The target is an Rrf2 family transcriptional regulator from Lactobacillales; the sequence used may be a single domain of it. The site combines loops, including an acidic stretch near the C-terminus, with neighbouring helix and strand residues. All structures and changes in binding described here come from computation, not measurement.

Target sequence: MKMSQAVEQSLVVLIMLAVQQDNAPVKSHILSSRLEVSESYFKKTMRKLRIAGIVTAIASKEGGFKLARPLHQITLLDVYEAIEGEDSFIHSTQLADRIFKGSDELVKSGTKEVLAIIYDAEQAFKQKLADYTIADILSHIGEESIEAIDWRE

Starting binder, 81 residues in two helices: SRRELREQLKDAQNDYANTEVLKLIVQNHLRRVERRARRAGRGGRRALREKQRRLRRAIRRYERRLRRERREIRRLRRELA

The two are predicted to dock like this:
């Protein structure tokens, strides 16, 4: 199982916004430049976070992105699901049904057992992500001083 | 409009809550550094005291931010009244 780059980039962006001086909005091109990704790609990621209610966009010449929720109300699962979707990553292609046509008991038993085990693993992964917020991440990083940073410079 | 003012108030309240979380994180960090400084030898205490000064300055910056954000919340509440 792999965490997409977009999930990692989203977590970094949320930390950047959290520590931004005076909670000022930060423009898309500043964020994408700091991440060293194209602005068009980055805007797709930010759209997903906006739709999920994690960030908000301020429409003006001096606008940009801000956090839409308090830091302690944004879980790692919220970020993961905003980017990767809420659907299970486990998909049955029904391949075994096609190959073992006429042997439904074997197909049902074997497929069901394997998918149940993998599904339980997926649920454990999601539960772990749900246990931590962006505030929790910042607390772990805070061994060094968290001083106000102005990314707009 | 009244809807726009309510949205601005929600955003200002989010800003205040986030700044308060950041201040608490830095305050907890300062407490840990102060405890370490009391246990450290003379050489280690110098570096930790400088870290304490930086953390105290950061806390004061967050406190000023909270005062500005509180004023904005009060302003928006008066306009909605």
């Amino acid at each position: 199982m792999k965490m997409s780059q977009a999930v990692e980039q989203s977590l970094v962006v949320l930390i950047m916004l959290a520590v931004q001086q005076d909670n000022a909005p930060v423009k898309s091109h500043i964020l994408s430049s700091r991440l060293e990704v194209s602005e068009s790609y980055f805007k797709k990621t930010m759209r997903k976070l906006r739709i999920a209610g994690i960030v908000t966009a301020i429409a003006s010449k001096e606008g940009g992105f801000k956090l839409a929720r308090p830091l302690h109300q944004i879980t790692l699962l919220d970020v993961y699901e905003a980017i990767e979707g809420e659907d299970s990553f486990i998909h049955s292609t029904q391949l075994a049904d096609r190959i073992f046509k006429g042997s439904d008991e074997l197909v049902k038993s074997g497929t069901k057992e394997v998918l149940a085990i993998i599904y339980d693993a997926e649920q454990a992964f999601k539960q772990k992500l749900a246990d931590y917020t962006i505030a929790d991440i910042l607390s772990h990083i805070g061994e060094e001083s968290i001083e106000a940073i102005d990314w707009r410079e | 409009s009244r809807r726009e003012l309510r949205e601005q108030l929600k955003d200002a309240q989010n800003d205040y809550a986030n700044t308060e979380v950041l201040k608490l994180i830095v305050q907890n960090h300062l407490r840990r550094v102060e405890r370490r400084a009391r246990r450290a030898g003379r050489g280690g205490r110098r570096a930790l005291r400088e870290k304490q000064r930086r953390l105290r300055r950061a806390i004061r910056r967050y406190e000023r931010r909270l005062r500005r954000e509180r004023r904005e919340i009060r302003r928006l509440r008066r306009e909605l009244a």

Each design is made from, and compared with, the best so far, called the parent sequence. Swaps are always in the binder, and target residues are identified as such.

The first design combines K10Y and D11Y, and the short version is likely better binding. Neither original helix 1 residue has a steady target contact. Y10 hydrogen-bonds to the backbone of target A68, while Y11 hydrogen-bonds to target T56 and packs against T56 and A68. Tyrosine offers both a broad ring and a hydroxyl, which plausibly suits this partly polar surface. Both swaps enter the parent sequence.

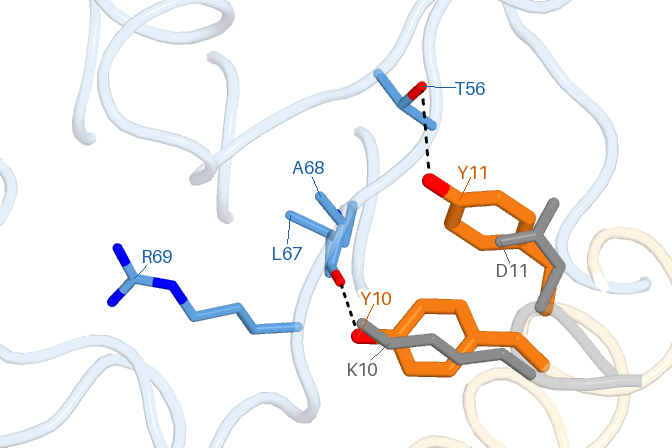
K10Y and D11Y beside target T56, L67, A68 and R69, with old side chains gray, new ones orange and target residues blue. These views use one predicted model apiece and draw its polar contacts as dashes; the text goes by what most predictions agree on, which may be fewer bonds.

With D15N and R68N in place, predicted binding falls sharply. In the parent, D15 on helix 1 forms a salt bridge with target K66 and contacts target N23, while R68 on helix 2 pairs with target D22. The variant cannot be placed reliably on the target. Neutral asparagines remove both charge pairs, a likely cause, though their shares cannot be separated.

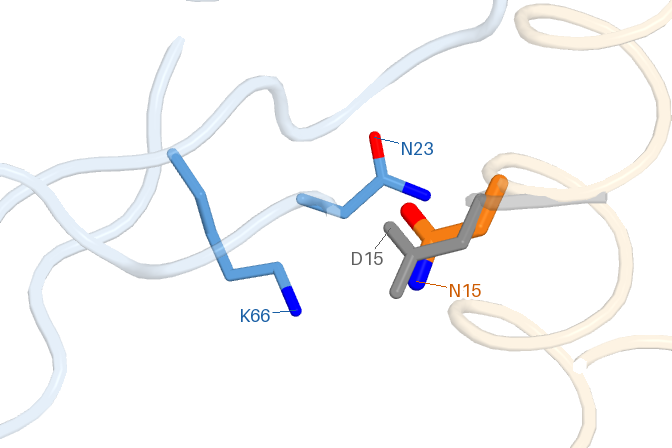
D15N with target N23 and K66.

Were the binder to take on Y62F and R65Q, both in helix 2, predicted binding would stay about the same. Losing the Y62 hydroxyl removes a hydrogen bond to the backbone of target I146, which F62 only grazes. Q65 lies against target D22 as R65 does. Neither the hydroxyl nor the charge appears essential, and the parent is kept.

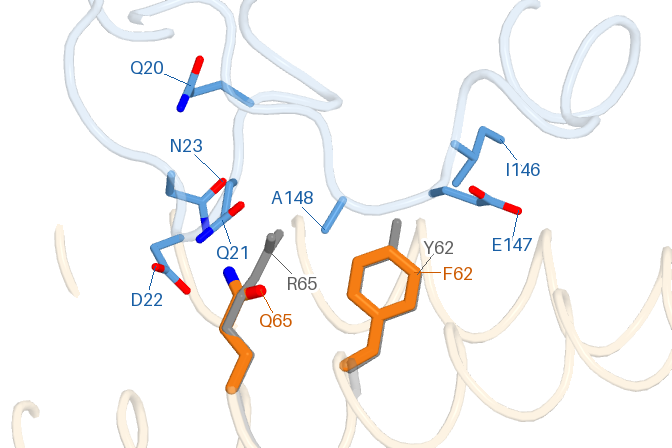
Y62F and R65Q near target D22, N23, I146 and E147.

The helix 1 pair V21I and H29F is predicted to be strongly affinity-reducing. In the parent, V21 rests on target L71 and H29 on target E143. No dependable bound arrangement emerges for the variant, so contacts cannot explain the loss or assign it to either swap. Both are dropped.

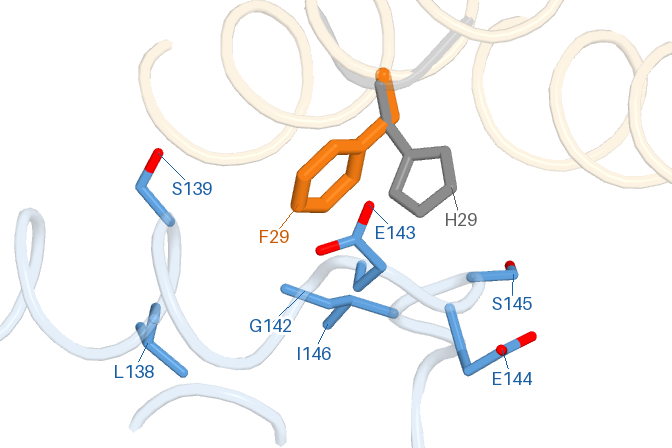
H29F, laid onto the parent's pose, near target S139, G142, E143 and I146.

Pairing H29F with N14V increases the binder's predicted affinity. On helix 1, N14 packs against target P70, whereas V14 covers target A68, R69 and P70. F29 extends the histidine's contact with target E143 to G142 and I146. Both nonpolar side chains plausibly bury more surface, and F29 is evidently tolerable in this combination. This design becomes the parent sequence.

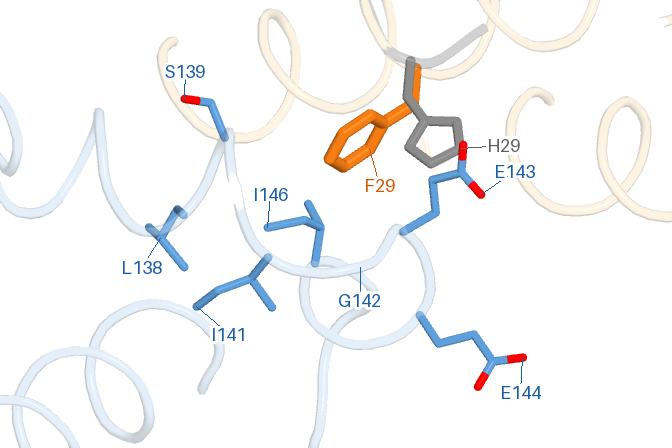
H29F among target L138, S139, G142, E143 and I146.

The design with L22N and R65I is predicted to underperform the parent by a wide margin. L22, on helix 1, sits loosely beside target A18, L138 and I146; N22 instead hydrogen-bonds to the A18 backbone. I65 keeps the packing against target D22. Binder D15 gains a backbone hydrogen bond to target N23, but Y11 loses its bond to target T56. A polar amide may be costly in such hydrophobic surroundings, although I65 could also contribute.

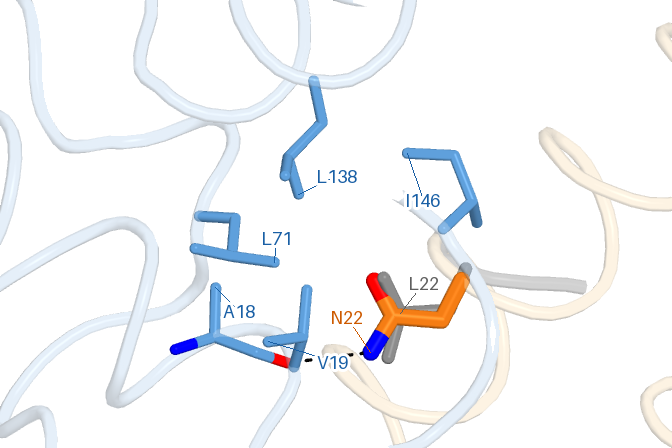
L22N with target A18, V19, L71, L138 and I146.

For Y10W and D15E, the short version is likely much worse binding. The parent's Y10 bonds to the backbone of target A68 and its D15 pairs with target K66, but the variant has no reliable placement. Tryptophan lacks the hydroxyl, and glutamate holds the same charge farther out, so either could upset the geometry. The parent stands.

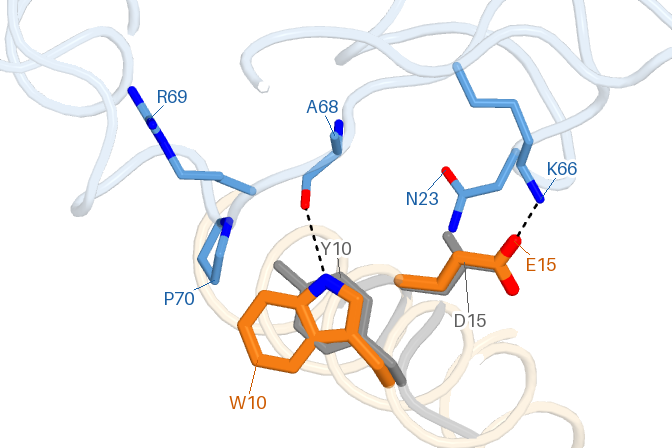
Y10W and D15E near target N23, K66, A68 and P70.

With V21T and L22F, modelled binding drops steeply. T21 gives up valine's packing on target L71 and only brushes target H72 and A135. F22 fills more space than leucine, contacting target A18, V19, L71, L138 and I146, yet binder Y11 loses its hydrogen bond to target T56. The ring may shift helix 1, while threonine puts a hydroxyl at a nonpolar contact. Neither is retained.

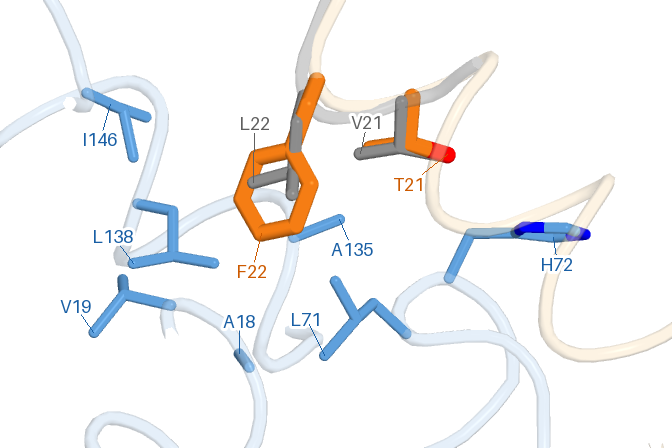
V21T and L22F among target A18, V19, L71, H72, A135 and L138.

Adopting L55N and R65Q brings a predicted improvement in binding. L55, on helix 2, scarcely reaches target E143, but N55 hydrogen-bonds to target S145 and the E144 backbone, as suits an amide facing a polar loop. Q65 still lies against target D22. Binder F29 adds packing on target E144 and S145, and D15 gains a backbone bond to target N23. In exchange, V21 loosens from target L71, and I25 and V26 from target I146. Since R65Q appeared in a neutral design earlier, N55 is the likelier contributor, though it is not tested alone. Both are carried forward.

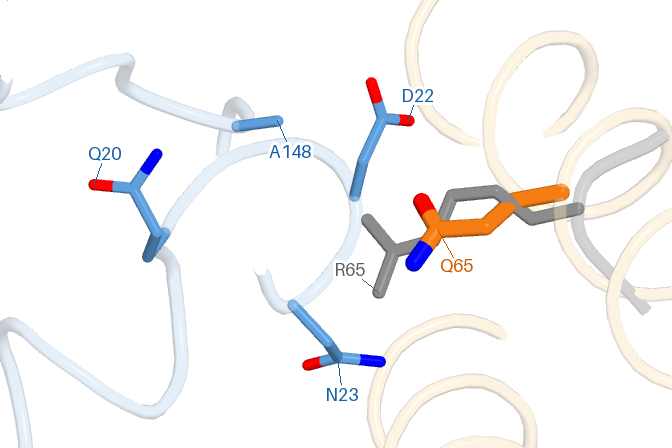
R65Q beside target Q20, D22, N23 and A148.

D15S with E79A is computed to be strongly affinity-reducing. The binder adopts a different pose, in which S15 keeps none of the aspartate's contacts with target K66 and N23. Position 79, at the end of helix 2, has no steady target contact either way, so suspicion falls on the lost salt bridge. The parent is unchanged.

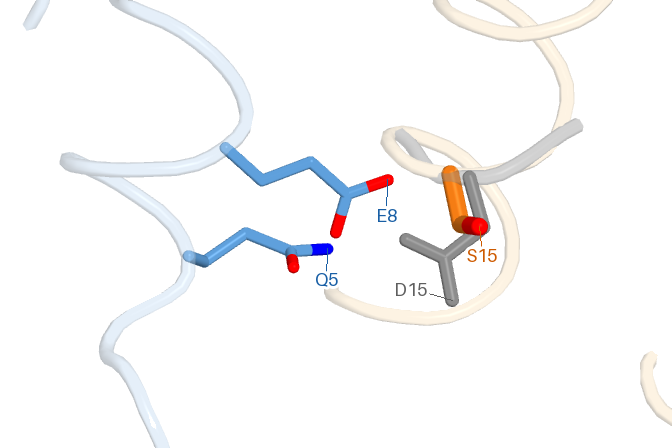
D15S, with the old binder laid onto the new pose, and target Q5 and E8.

Together, I25V and E69H decrease the binder's predicted affinity. On helix 1, V25 still packs against target L138 and S139; on helix 2, H69 preserves the hydrogen bond to target N23. Binder V21 and L22 gain packing, but V14 loses target A68, F29 loses target S139, and D15 loses its backbone bond to target N23. The smaller valine may let the helix settle differently, though the contacts give no clear cause. Both are discarded.

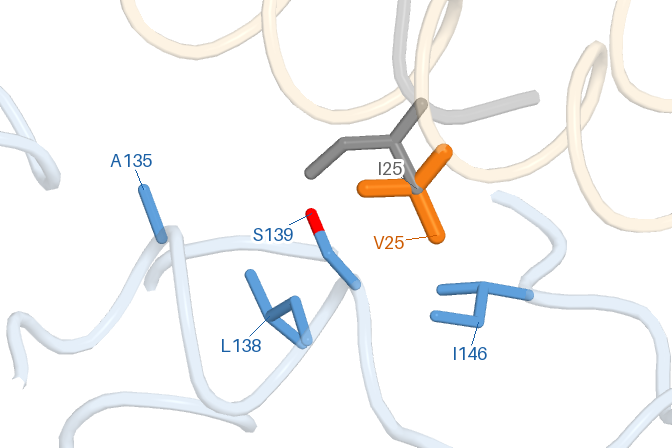
I25V with target A135, L138, S139 and I146.

The design carrying D15A and A58E falls far behind the parent in predicted binding, and its placement is uncertain. Alanine cannot reproduce the D15 salt bridge to target K66. A58, on helix 2, lies just within reach of target I146, so glutamate there would bring bulk and negative charge toward an acidic loop. Either change could account for the loss.

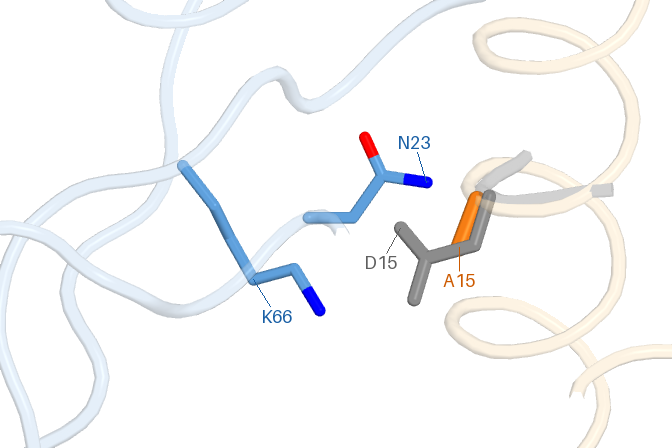
D15A, laid onto the parent's pose, with target N23 and K66.

For Y10V, F29Y and R57I, the likely result is much weaker binding, with no trustworthy model of the complex. Valine cannot supply the Y10 hydroxyl, near the backbone of target A68. Tyrosine adds a hydroxyl where F29 nestles against target S139, E144, S145 and I146, and isoleucine removes a helix 2 positive charge near target E147. The effects cannot be separated, and the parent is kept.

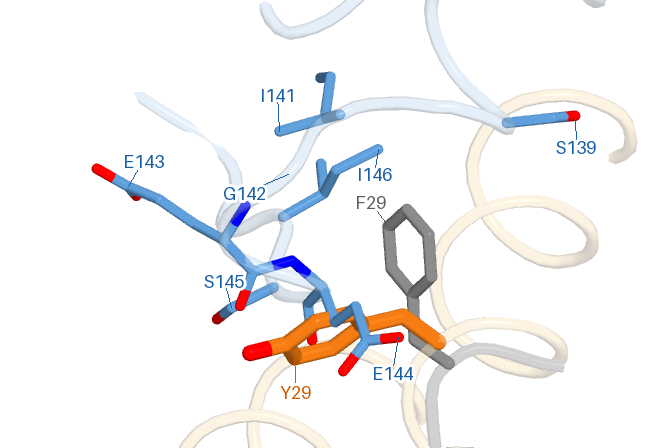
F29Y, laid onto the parent's pose, near target S139, E144, S145 and I146.

With N18H and R32L on helix 1, expected binding falls sharply. The parent's N18 packs against target P70 and L71 and hydrogen-bonds to the L71 backbone, while R32 forms a salt bridge with target E144. The variant finds no convincing pose. Histidine may fit poorly in the amide's place, and leucine cannot pair with an acid. Neither is kept.

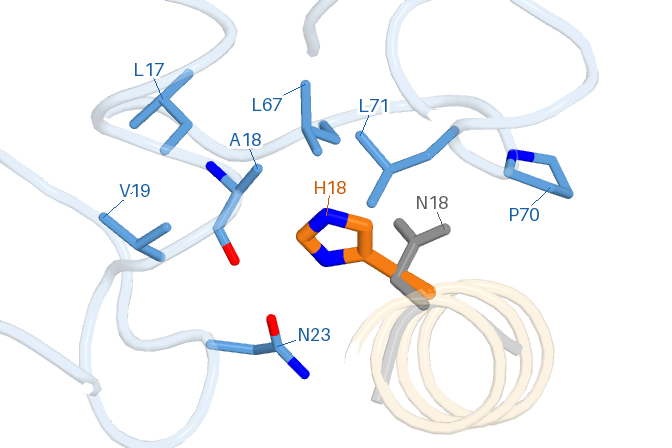
N18H, laid onto the parent's pose, near target A18, N23, P70 and L71.

Introducing Y11E and L22F gives a large predicted loss of binding. E11 trades the tyrosine's contacts with target T56 and A68 for a salt bridge to target K66. F22 again packs broadly, from target A18 to I146, and binder I25 gains target I146. However, Y10 loses its bond to target A68, and F29 loses target S139 and I146. Both F22 designs disturb contacts elsewhere on helix 1, suggesting that the ring is too bulky, though it is never tested alone.

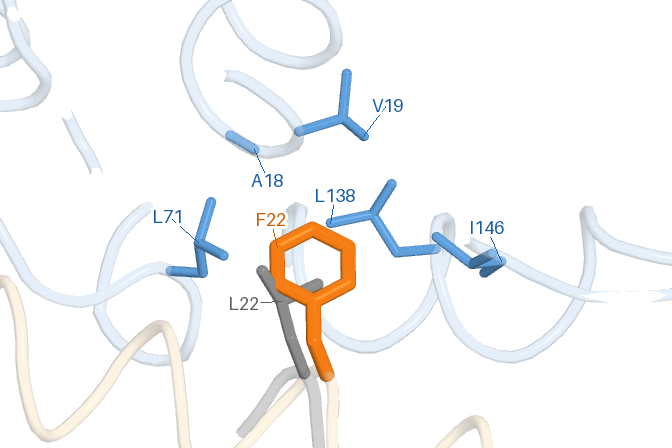
L22F among target A18, V19, L71, L138 and I146.

The combination of V21I, R32K and R70Q is predicted to be affinity-enhancing. V21 only skims target L71, H72 and A135, whereas the larger I21 packs against L71 and H72, and binder L22 also closes on target L71. K32 packs against target E144 without the arginine's salt bridge, and position 70 on helix 2 has no steady contact. Tighter packing is a plausible explanation, but the earlier loss with V21I and H29F suggests that it depends on the surrounding sequence. All three swaps are kept.

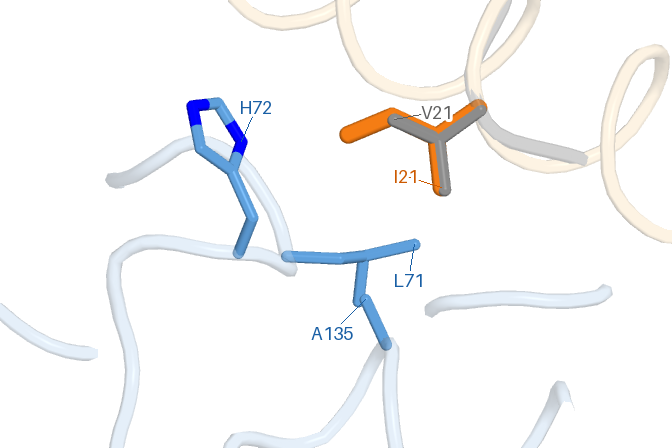
V21I beside target L71, H72 and A135.

This last design is the best overall, with a confidently modelled interface and predicted binding far better than at the start. It carries K10Y, D11Y, N14V, V21I, H29F, R32K, L55N, R65Q and R70Q.

Final sequence: SRRELREQLYYAQVDYANTEILKLIVQNFLRKVERRARRAGRGGRRALREKQRRNRRAIRRYERQLRREQREIRRLRRELA

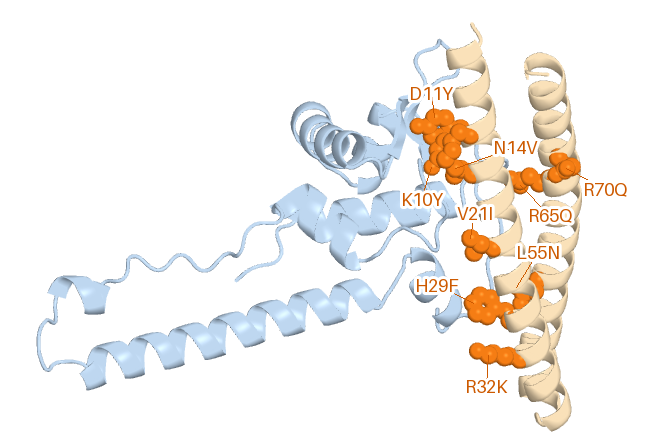
The final complex, with the target pale blue, the binder pale orange and side chains that differ from the start as orange spheres.

The predictions favor a helix 1 that carries much of the interface: tyrosines at 10 and 11 for target A68 and T56, valine at 14 over target P70, and asparagine at 18 for the backbone of target R69 and L71. Aspartate at 15 pairs with target K66, and every design replacing it, even with glutamate, is predicted to bind far worse. Medium aliphatic side chains at 21, 22 and 25 suit target L71 and L138, and phenylalanine at 29 suits the surface from target S139 to I146.

Around the target's acidic loop, the models favor asparagine at 55 and basic residues at 32, 36, 51, 54 and 57. Binder R68 and E69 engage target D22 and N23, while position 65 accepts glutamine. Because swaps come in groups, the cautions are inferences: avoid polar residues at 21 and 22, an aromatic ring at 22, a smaller residue at 25, an acid at 58, and added contacts that come at the expense of those made by Y10 and Y11.